What one nanobody needs to hold a MORN repeat protein: a walk through single and combined substitutions

A glutamate is the most distinctive residue of this binding site. It is the only acidic side chain there, and the rest of the surface is mostly greasy residues with several arginines among them. The site belongs to a MORN repeat-containing protein from Acetobacteraceae, and the binder is a nanobody, a single antibody domain that reaches its target mainly through three loops, CDR1, CDR2 and CDR3. Both the structures and the effects described here are computer predictions, judged at the binding interface; nothing has been measured.

Target sequence: MNGRQWIAALAALLLMAAGEPPEAERMVPGGRAGWVTDPKNGCWLWAGGIEPGASDVIADWNGACPEGPAEGPGRAIVTWQSRGETRRMDYQGDIVHGKNEGRGKLTITEGSRVVSEEEGVFRDDRLVEGRLALPRLGLEFEGRLRGGHPQGPGRLSVQGRVFQGDWVNGCLQQGNNWVAFTRPVESCAGQDT
Starting nanobody sequence: QVQLVESGGGLVQPGGSLRLSCAASGFTVSDYNMAWFRQAPGKEREGVSWLYPFDGYTTYVDSVKDRFTISRHNANNTVYLQMNMLKPEDTAIYYCAAVIIVTNPRAVDSYDYWGQGTQVTVSS

Co-folded model of the target and the binder:
């Protein structure tokens, strides 16, 4: 009897322990972020940003979920249907309590098109350091982020134009002008009228 | 081949309403900073309303706040300007504008793409 057979048996027992997420914490398309359950194993993934009118929301997690939420390394996929196309969030990396955490890569697609790519260090489901690409726009950011906004040293490239320096809450000052990424430029000082 | 095509202008009495459309091709409107500008006779082109990418934040000049609403409809790749309680001073050619990254939202030279404009006339 080899150790691989014992490991397989323990993994099967862990799958039987998963329960349903609390109703108040379940994801609502067009509303709150929350739990989406993998129908094959009962594991929970935390998901948000799914638009109103979305249907057939399916989670797929290939790692452990000993208490319901996905835990540890693996691949997390959330798919849904919107306006006749399949939308997909595809994360490869570490997960803590159902959320992207640690080093990983997130790809968002619509049909066959890549909408965004993020690679680097995640915390609480958000990229905090690394690279963000929006291929359709020819846009790439590399640097640090806090709360989803560039914060600290960073480089934004947009179709060959480069904006590099010390970002403050999504804003970069260049002379008397601001460059904003992830927020309206009026929210940077001196641009309102 | 990026194009912006405005429509929906016309003649309307004071207090009336119009809805302008800006149909975009060659890019996705939700990815761009979108704006409406207008140019009244004898005046410079001025910003009216702005719609930002990502969270869809909107802003307006004070003279049109609570009367105009900018929105987008992603399914048909179109930006709208709903104009209510129209006044004679709203008479102008209205232009749709777009850019990926905006530095000065009120400056005409901050925008890379423009439509040809649509005339709005508010006549007593």
């Amino acid at each position: 009897m080899n150790g691989r057979q014992w490991i397989a048996a323990l993994a099967a027992l862990l799958l039987m322990a998963a329960g349903e997420p609390p109703e108040a914490e379940r994801m609502v398309p067009g509303g709150r972020a929350g739990w989406v359950t993998d129908p094959k194993n009962g594991c929970w993934l935390w998901a948000g940003g799914i638009e109103p009118g979305a249907s057939d929301v399916i989670a797929d997690w290939n790692g452990a979920c000993p208490e319901g939420p996905a835990e540890g390394p693996g691949r997390a996929i959330v798919t849904w249907q919107s306006r006749g196309e399949t939308r997909r969030m595809d994360y490869q990396g570490d997960i803590v309590h159902g959320k992207n955490e640690g080093r990983g890569k997130l790809t968002i697609t619509e049909g066959s098109r890549v909408v965004s790519e993020e690679e680097g260090v995640f915390r609480d489901d958000r990229l905090v350091e690394g690279r963000l690409a929006l291929p359709r726009l020819g846009l790439e950011f590399e640097g640090r982020l806090r709360g989803g906004h560039p914060q600290g040293p960073g480089r934004l490239s947009v179709q060959g134009r480069v904006f590099q320096g010390d970002w403050v809450n999504g804003c970069l000052q260049q002379g008397n002008n601001w460059v904003a990424f992830t927020r309206p430029v009026e929210s940077c000082a001196g641009q309102d009228t | 081949q990026v194009q912006l095509v405005e429509s929906g202008g016309g003649l309307v009495q004071p207090g009336g309403s119009l809805r302008l459309s800006c149909a975009a091709s060659g890019f996705t409107v939700s990815d761009y900073n979108m704006a409406w500008f207008r140019q009244a006779p004898g005046k410079e082109r001025e910003g009216v309303s702005w719609l930002y990418p990502f969270d869809g934040y909107t802003t307006y000049v004070d003279s049109v706040k609570d009367r105009f609403t900018i929105s987008r409809h992603n399914a048909n790749n179109t930006v709208y300007l709903q104009m209510n309680m129209l006044k004679p001073e709203d008479t102008a050619i209205y232009y749709c504008a777009a850019v990926i990254i905006v530095t000065n939202p009120r400056a005409v030279d901050s925008y890379d793409y423009w439509g040809q404009g649509t005339q709005v006339t508010v006549s007593s």

Residues are numbered sequentially along each chain, not by an antibody scheme. The glutamate is E186 of the target, and in the starting model Y52 and T59 of the binder's CDR2 both hydrogen-bond to it. Y52 and Y57 lie against the target's P184. In CDR1, D31 forms a salt bridge with the target's R136, and Y32 rests on L137. In CDR3, I100 and I101 cover a greasy strand around L156 and V158, while D112 pairs with R161. Each variant below is compared with the parent, meaning the best design so far.

The first variant carries R106N, in CDR3. Its predicted affinity is retained from the parent, which stays in place. In the parent, the side chain of R106 hydrogen-bonds to the backbone of the target's T193 and packs against that residue. N106 keeps no lasting contact with the target. T193 is the last residue of the target chain, and chain ends are often mobile, so this contact may have been worth little.

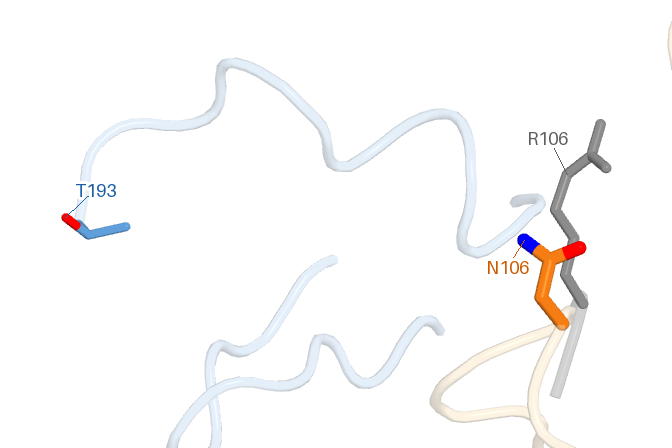
R106N in close-up, with the old side chain in gray, the new one in orange and the target's T193 in blue. Here and below, any dashes link polar atoms that lie close in one sampled model; the text counts only contacts that most of the models share.

The next variant combines D31L, F54E and I100V. With these three, the complex is predicted to be much more loosely bound, and the parent is kept. D31 had its salt bridge to R136, F54 only grazed T182, and I100 sat on V158 and Q159. The model of the variant is too uncertain for its new contacts to be read. Leucine has no charge to offer R136, which may contribute, but the three substitutions came together and none can be singled out.

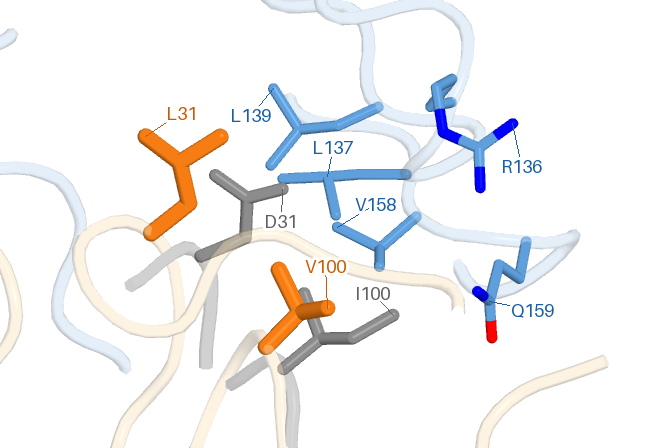
D31L and I100V, shown near the target's R136, L137, L139, V158 and Q159.

D31W changes the same CDR1 position alone. Relative to the parent, it makes the binder a far poorer one by prediction, and it is not carried forward. The parent's aspartate pairs with R136 and also touches L137; where the tryptophan settles cannot be said with confidence. Tryptophan is large and uncharged, so the likely cost is the loss of the negative charge facing R136.

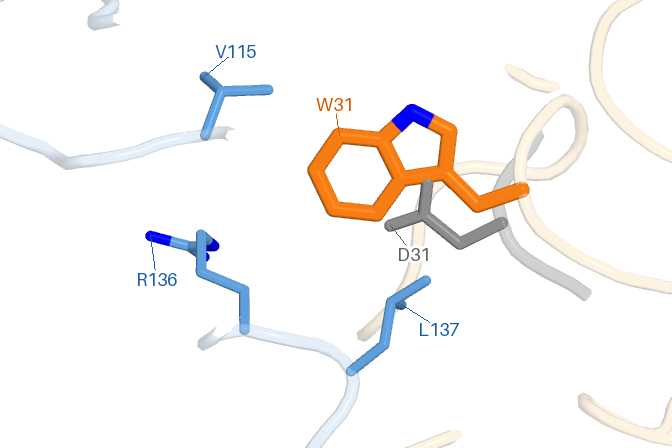
D31W, shown with the target's V115, R136 and L137.

Another variant joins Y32H, I100D and R106H. Together they are predicted to be unfavorable for binding the target, and the parent remains. Before the change, Y32 rested on L137, I100 on V158 and Q159, and R106 on T193. No trustworthy placement emerges for the three new side chains. I100D puts a charge where a greasy side chain had faced V158, a plausible source of trouble, though the trial cannot separate it from the other two.

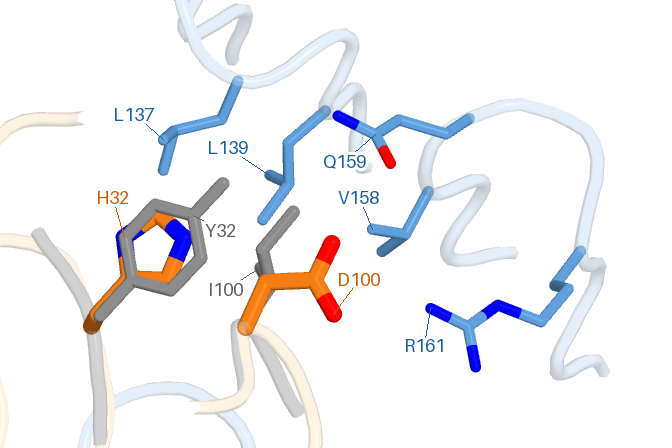
Y32H and I100D, with the variant laid onto the parent's pose, near the target's L137, L139, V158, Q159 and R161.

D112Y replaces an acidic residue near the end of CDR3. The predicted affinity is greatly diminished versus the parent, so the substitution is dropped. D112 had formed a salt bridge with the target's R161, and the new tyrosine has no position that the model supports with confidence. Tyrosine is neutral and cannot replace that charge pairing, which is probably part of the reason.

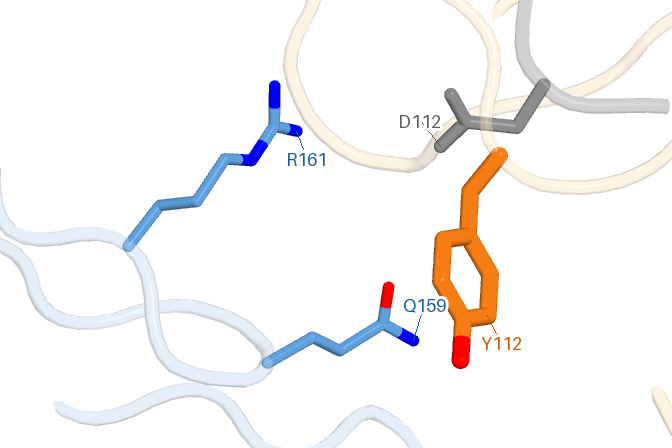
D112Y, shown beside the target's Q159 and R161.

T59N is a small change in CDR2, one polar residue for another. With it, the complex is predicted to be more tightly bound, and this variant becomes the new parent. T59 already hydrogen-bonded to E186. N59 keeps that bond and also packs against the same glutamate. Asparagine is a little larger than threonine and still polar, which may let it cover E186 better without giving up the hydrogen bond.

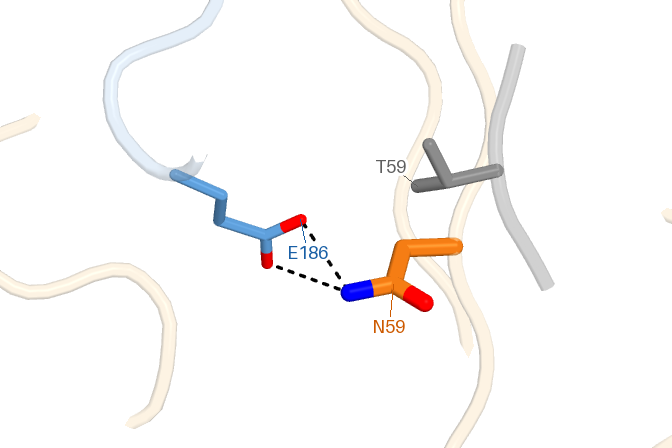
T59N, shown facing the target's E186.

N59Y takes the same position further in size. Relative to the parent, it makes a far poorer binder of the target by prediction, and N59 stays. Y59 still packs on E186, but the hydrogen bond is gone, and nearby F54 loses its contact with T182. Tyrosine is much bulkier than asparagine, so crowding at this spot is a reasonable inference.

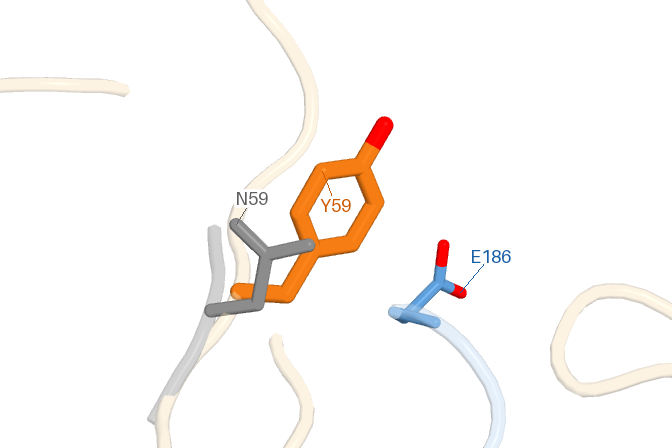
N59Y, shown facing the target's E186.

Y57F removes a single hydroxyl group from a CDR2 tyrosine. Its predicted effect on binding the target is nil, to within what the comparison can tell, and the parent is unchanged. Y57 packs on P184, and F57 does the same. The ring, which both residues share, is presumably what matters against the proline, with the hydroxyl adding little.

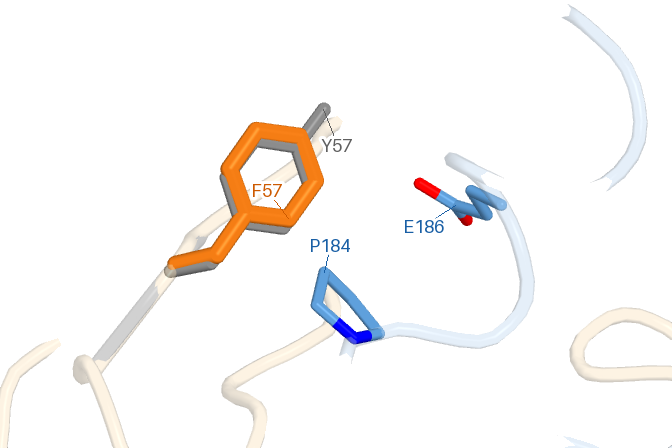
Y57F, shown with the target's P184 and E186.

Y57K puts a lysine at that same position. Predicted affinity is diminished versus the parent, and the tyrosine is kept. K57 still reaches P184, but Y52 next door loses its contact with V185. Lysine has a flexible, charged chain in place of a flat aromatic ring, which probably makes it a weaker partner for the proline.

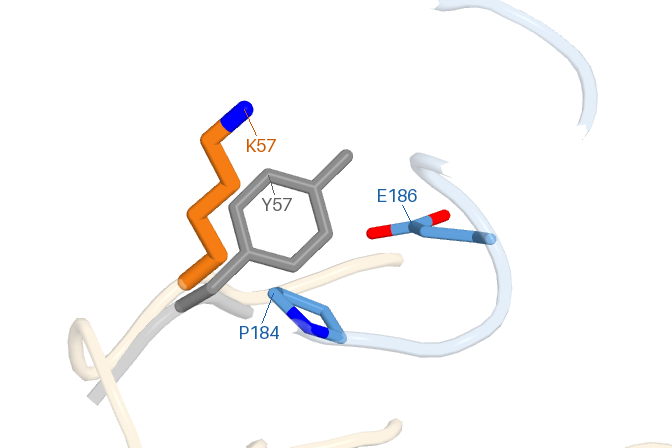
Y57K, shown with the target's P184 and E186.

The next variant combines W50Y, N59E and T103F. With all three, the complex is predicted to be much more loosely bound, and the parent holds. W50 had only brushed E186, N59 had hydrogen-bonded to it and packed on it, and T103 had lightly touched a group that includes F163, N177 and W178. The new contacts cannot be read reliably. N59E sets one negative charge near another, E186, and repulsion may play a part, but the trial does not isolate it.

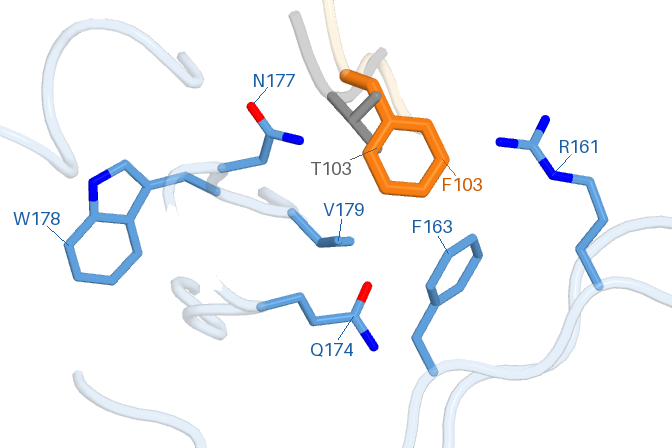
T103F, shown among the target's R161, F163, Q174, N177, W178 and V179.

Y52N, V99E and I100Y are then made together. Relative to the parent, they make a far poorer binder by prediction, and none is retained. Y52 had been a busy residue, packing on P184, V185 and E186 and hydrogen-bonding to E186. V99 only skimmed R161, while I100 covered L137, V158 and Q159. The variant's own contacts are not dependable. Asparagine lacks the broad ring of Y52, which may matter here, yet the blame cannot be divided among the three.

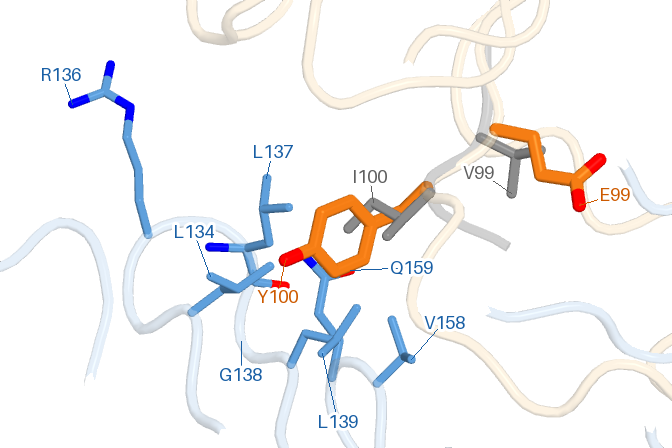
V99E and I100Y, with the variant laid onto the parent's pose, near the target's L134, R136, L137, G138, L139, V158 and Q159.

I101T alters the center of CDR3's greasy contact. It is predicted to be strongly unfavorable for binding the target, so I101 stays. In the parent, the isoleucine packs on L156, V158 and F163, all hydrophobic. The threonine cannot be placed with confidence. Threonine is similar in outline but smaller and more polar, so it is likely a poor match for such a greasy surface.

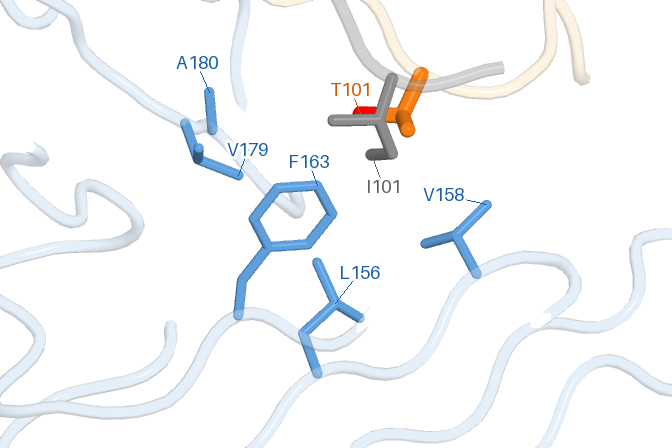
I101T, shown with the target's L156, V158, F163, V179 and A180.

T28I lies in CDR1, at the edge of the interface. Its predicted affinity is improved over the parent, and it is carried forward alongside T59N. T28 had hardly any contact with the target's R136, whereas I28 packs against it. Isoleucine is larger and greasier than threonine, and probably gains by covering the carbon-rich part of the arginine's long side chain.

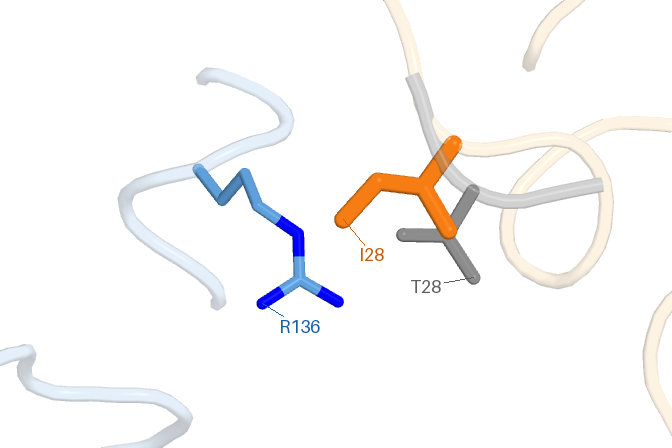
T28I, shown beside the target's R136.

I100V is now tried alone, trimming one carbon from a CDR3 side chain. With it, the complex is predicted to be just as tightly bound, and the parent stays as it is. V100 keeps the contacts with L137 and V158 and gives up the one with Q159. The salt bridge between D112 and R161, absent from this parent's model, returns. Valine is nearly as greasy as isoleucine, which likely explains why so little changes.

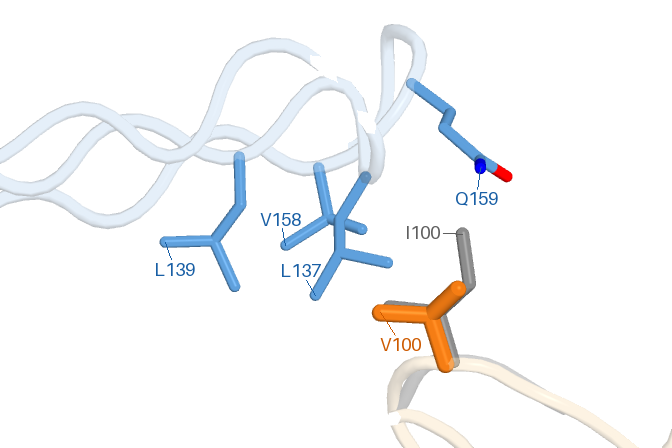
I100V, shown with the target's L137, L139, V158 and Q159.

I101L swaps one greasy residue for another of equal size. Relative to the parent, it still makes a poorer binder of the target by prediction, and I101 is kept. The isoleucine packs on L156, V158, F163 and F181. The leucine holds on to L156 and F163, gains V179, and loses V158 and F181. Since size and greasiness are matched, the difference probably lies in the shape of the side chain.

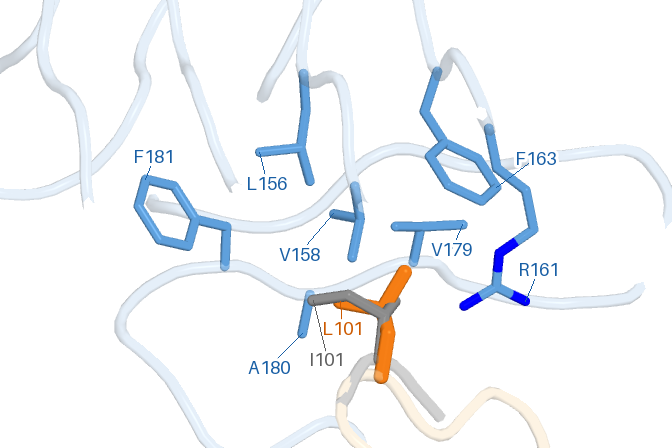
I101L, shown with the target's L156, V158, R161, F163, V179, A180 and F181.

One more variant joins D55G in CDR2 with I100V and Y111W in CDR3. Together they are predicted to be favorable for binding the target, and the variant becomes the parent. V100 again touches L137 and V158 but not Q159. Positions 55 and 111 have no lasting contact with the target before or after. I100V alone made no real difference in this same background, so the gain seems to need D55G, Y111W or some combination. The contacts do not show how.

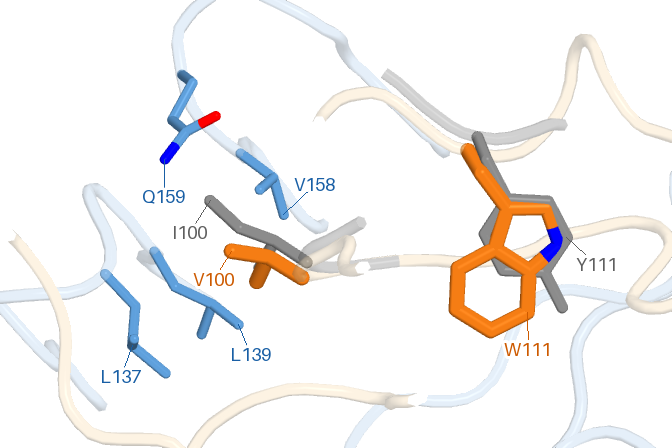
I100V and Y111W, shown near the target's L137, L139, V158 and Q159.

That variant is the best design overall. It carries T28I, D55G, T59N, I100V and Y111W, and its predicted binding is far better than that of the starting nanobody.

Final nanobody sequence: QVQLVESGGGLVQPGGSLRLSCAASGFIVSDYNMAWFRQAPGKEREGVSWLYPFGGYTNYVDSVKDRFTISRHNANNTVYLQMNMLKPEDTAIYYCAAVVIVTNPRAVDSWDYWGQGTQVTVSS

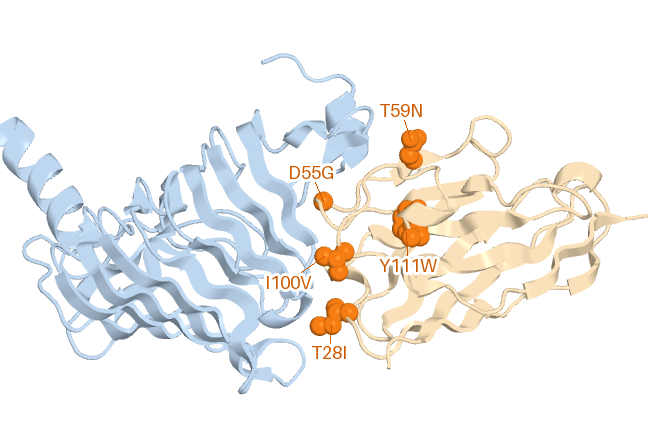
The whole final complex, with the target in pale blue, the binder in pale orange, and the side chains that differ from the start as orange spheres.

What this target wants from a binder, as far as these predictions go, is a charge on one side, a polar contact on the other and a greasy, well-shaped center. For R136 and L137, they favor an aspartate at position 31, since tryptophan there is costly on its own, and a greasy residue at 28 that covers the arginine. For E186, they favor a mid-sized polar residue at 59: asparagine is better than threonine, tyrosine is much worse, and glutamate appears only in a losing combination. For P184, they favor an aromatic ring at 57, where tyrosine and phenylalanine serve equally and lysine does not.

The strand around L156, V158 and F163 calls for isoleucine at 101, the most exacting of the greasy positions, where both threonine and leucine cost predicted binding. Position 100 is more forgiving, taking isoleucine or valine; aspartate and tyrosine there were seen only in losing groups. Aspartate at 112 is also worth keeping, although its salt bridge with R161 is missing from the final model, so that bond may not be its whole value.

Y32, Y52 and F54 all touch the target in the final model, but they were changed only in groups, so their individual worth remains open. Position 106 tolerates the loss of its contact with the chain end. The predictions advise against removing the charge opposite R136, adding bulk beside E186, or placing polar residues in the greasy center. They also leave a caution: the last gain came with substitutions at positions that do not touch the target, so contacts alone do not account for everything.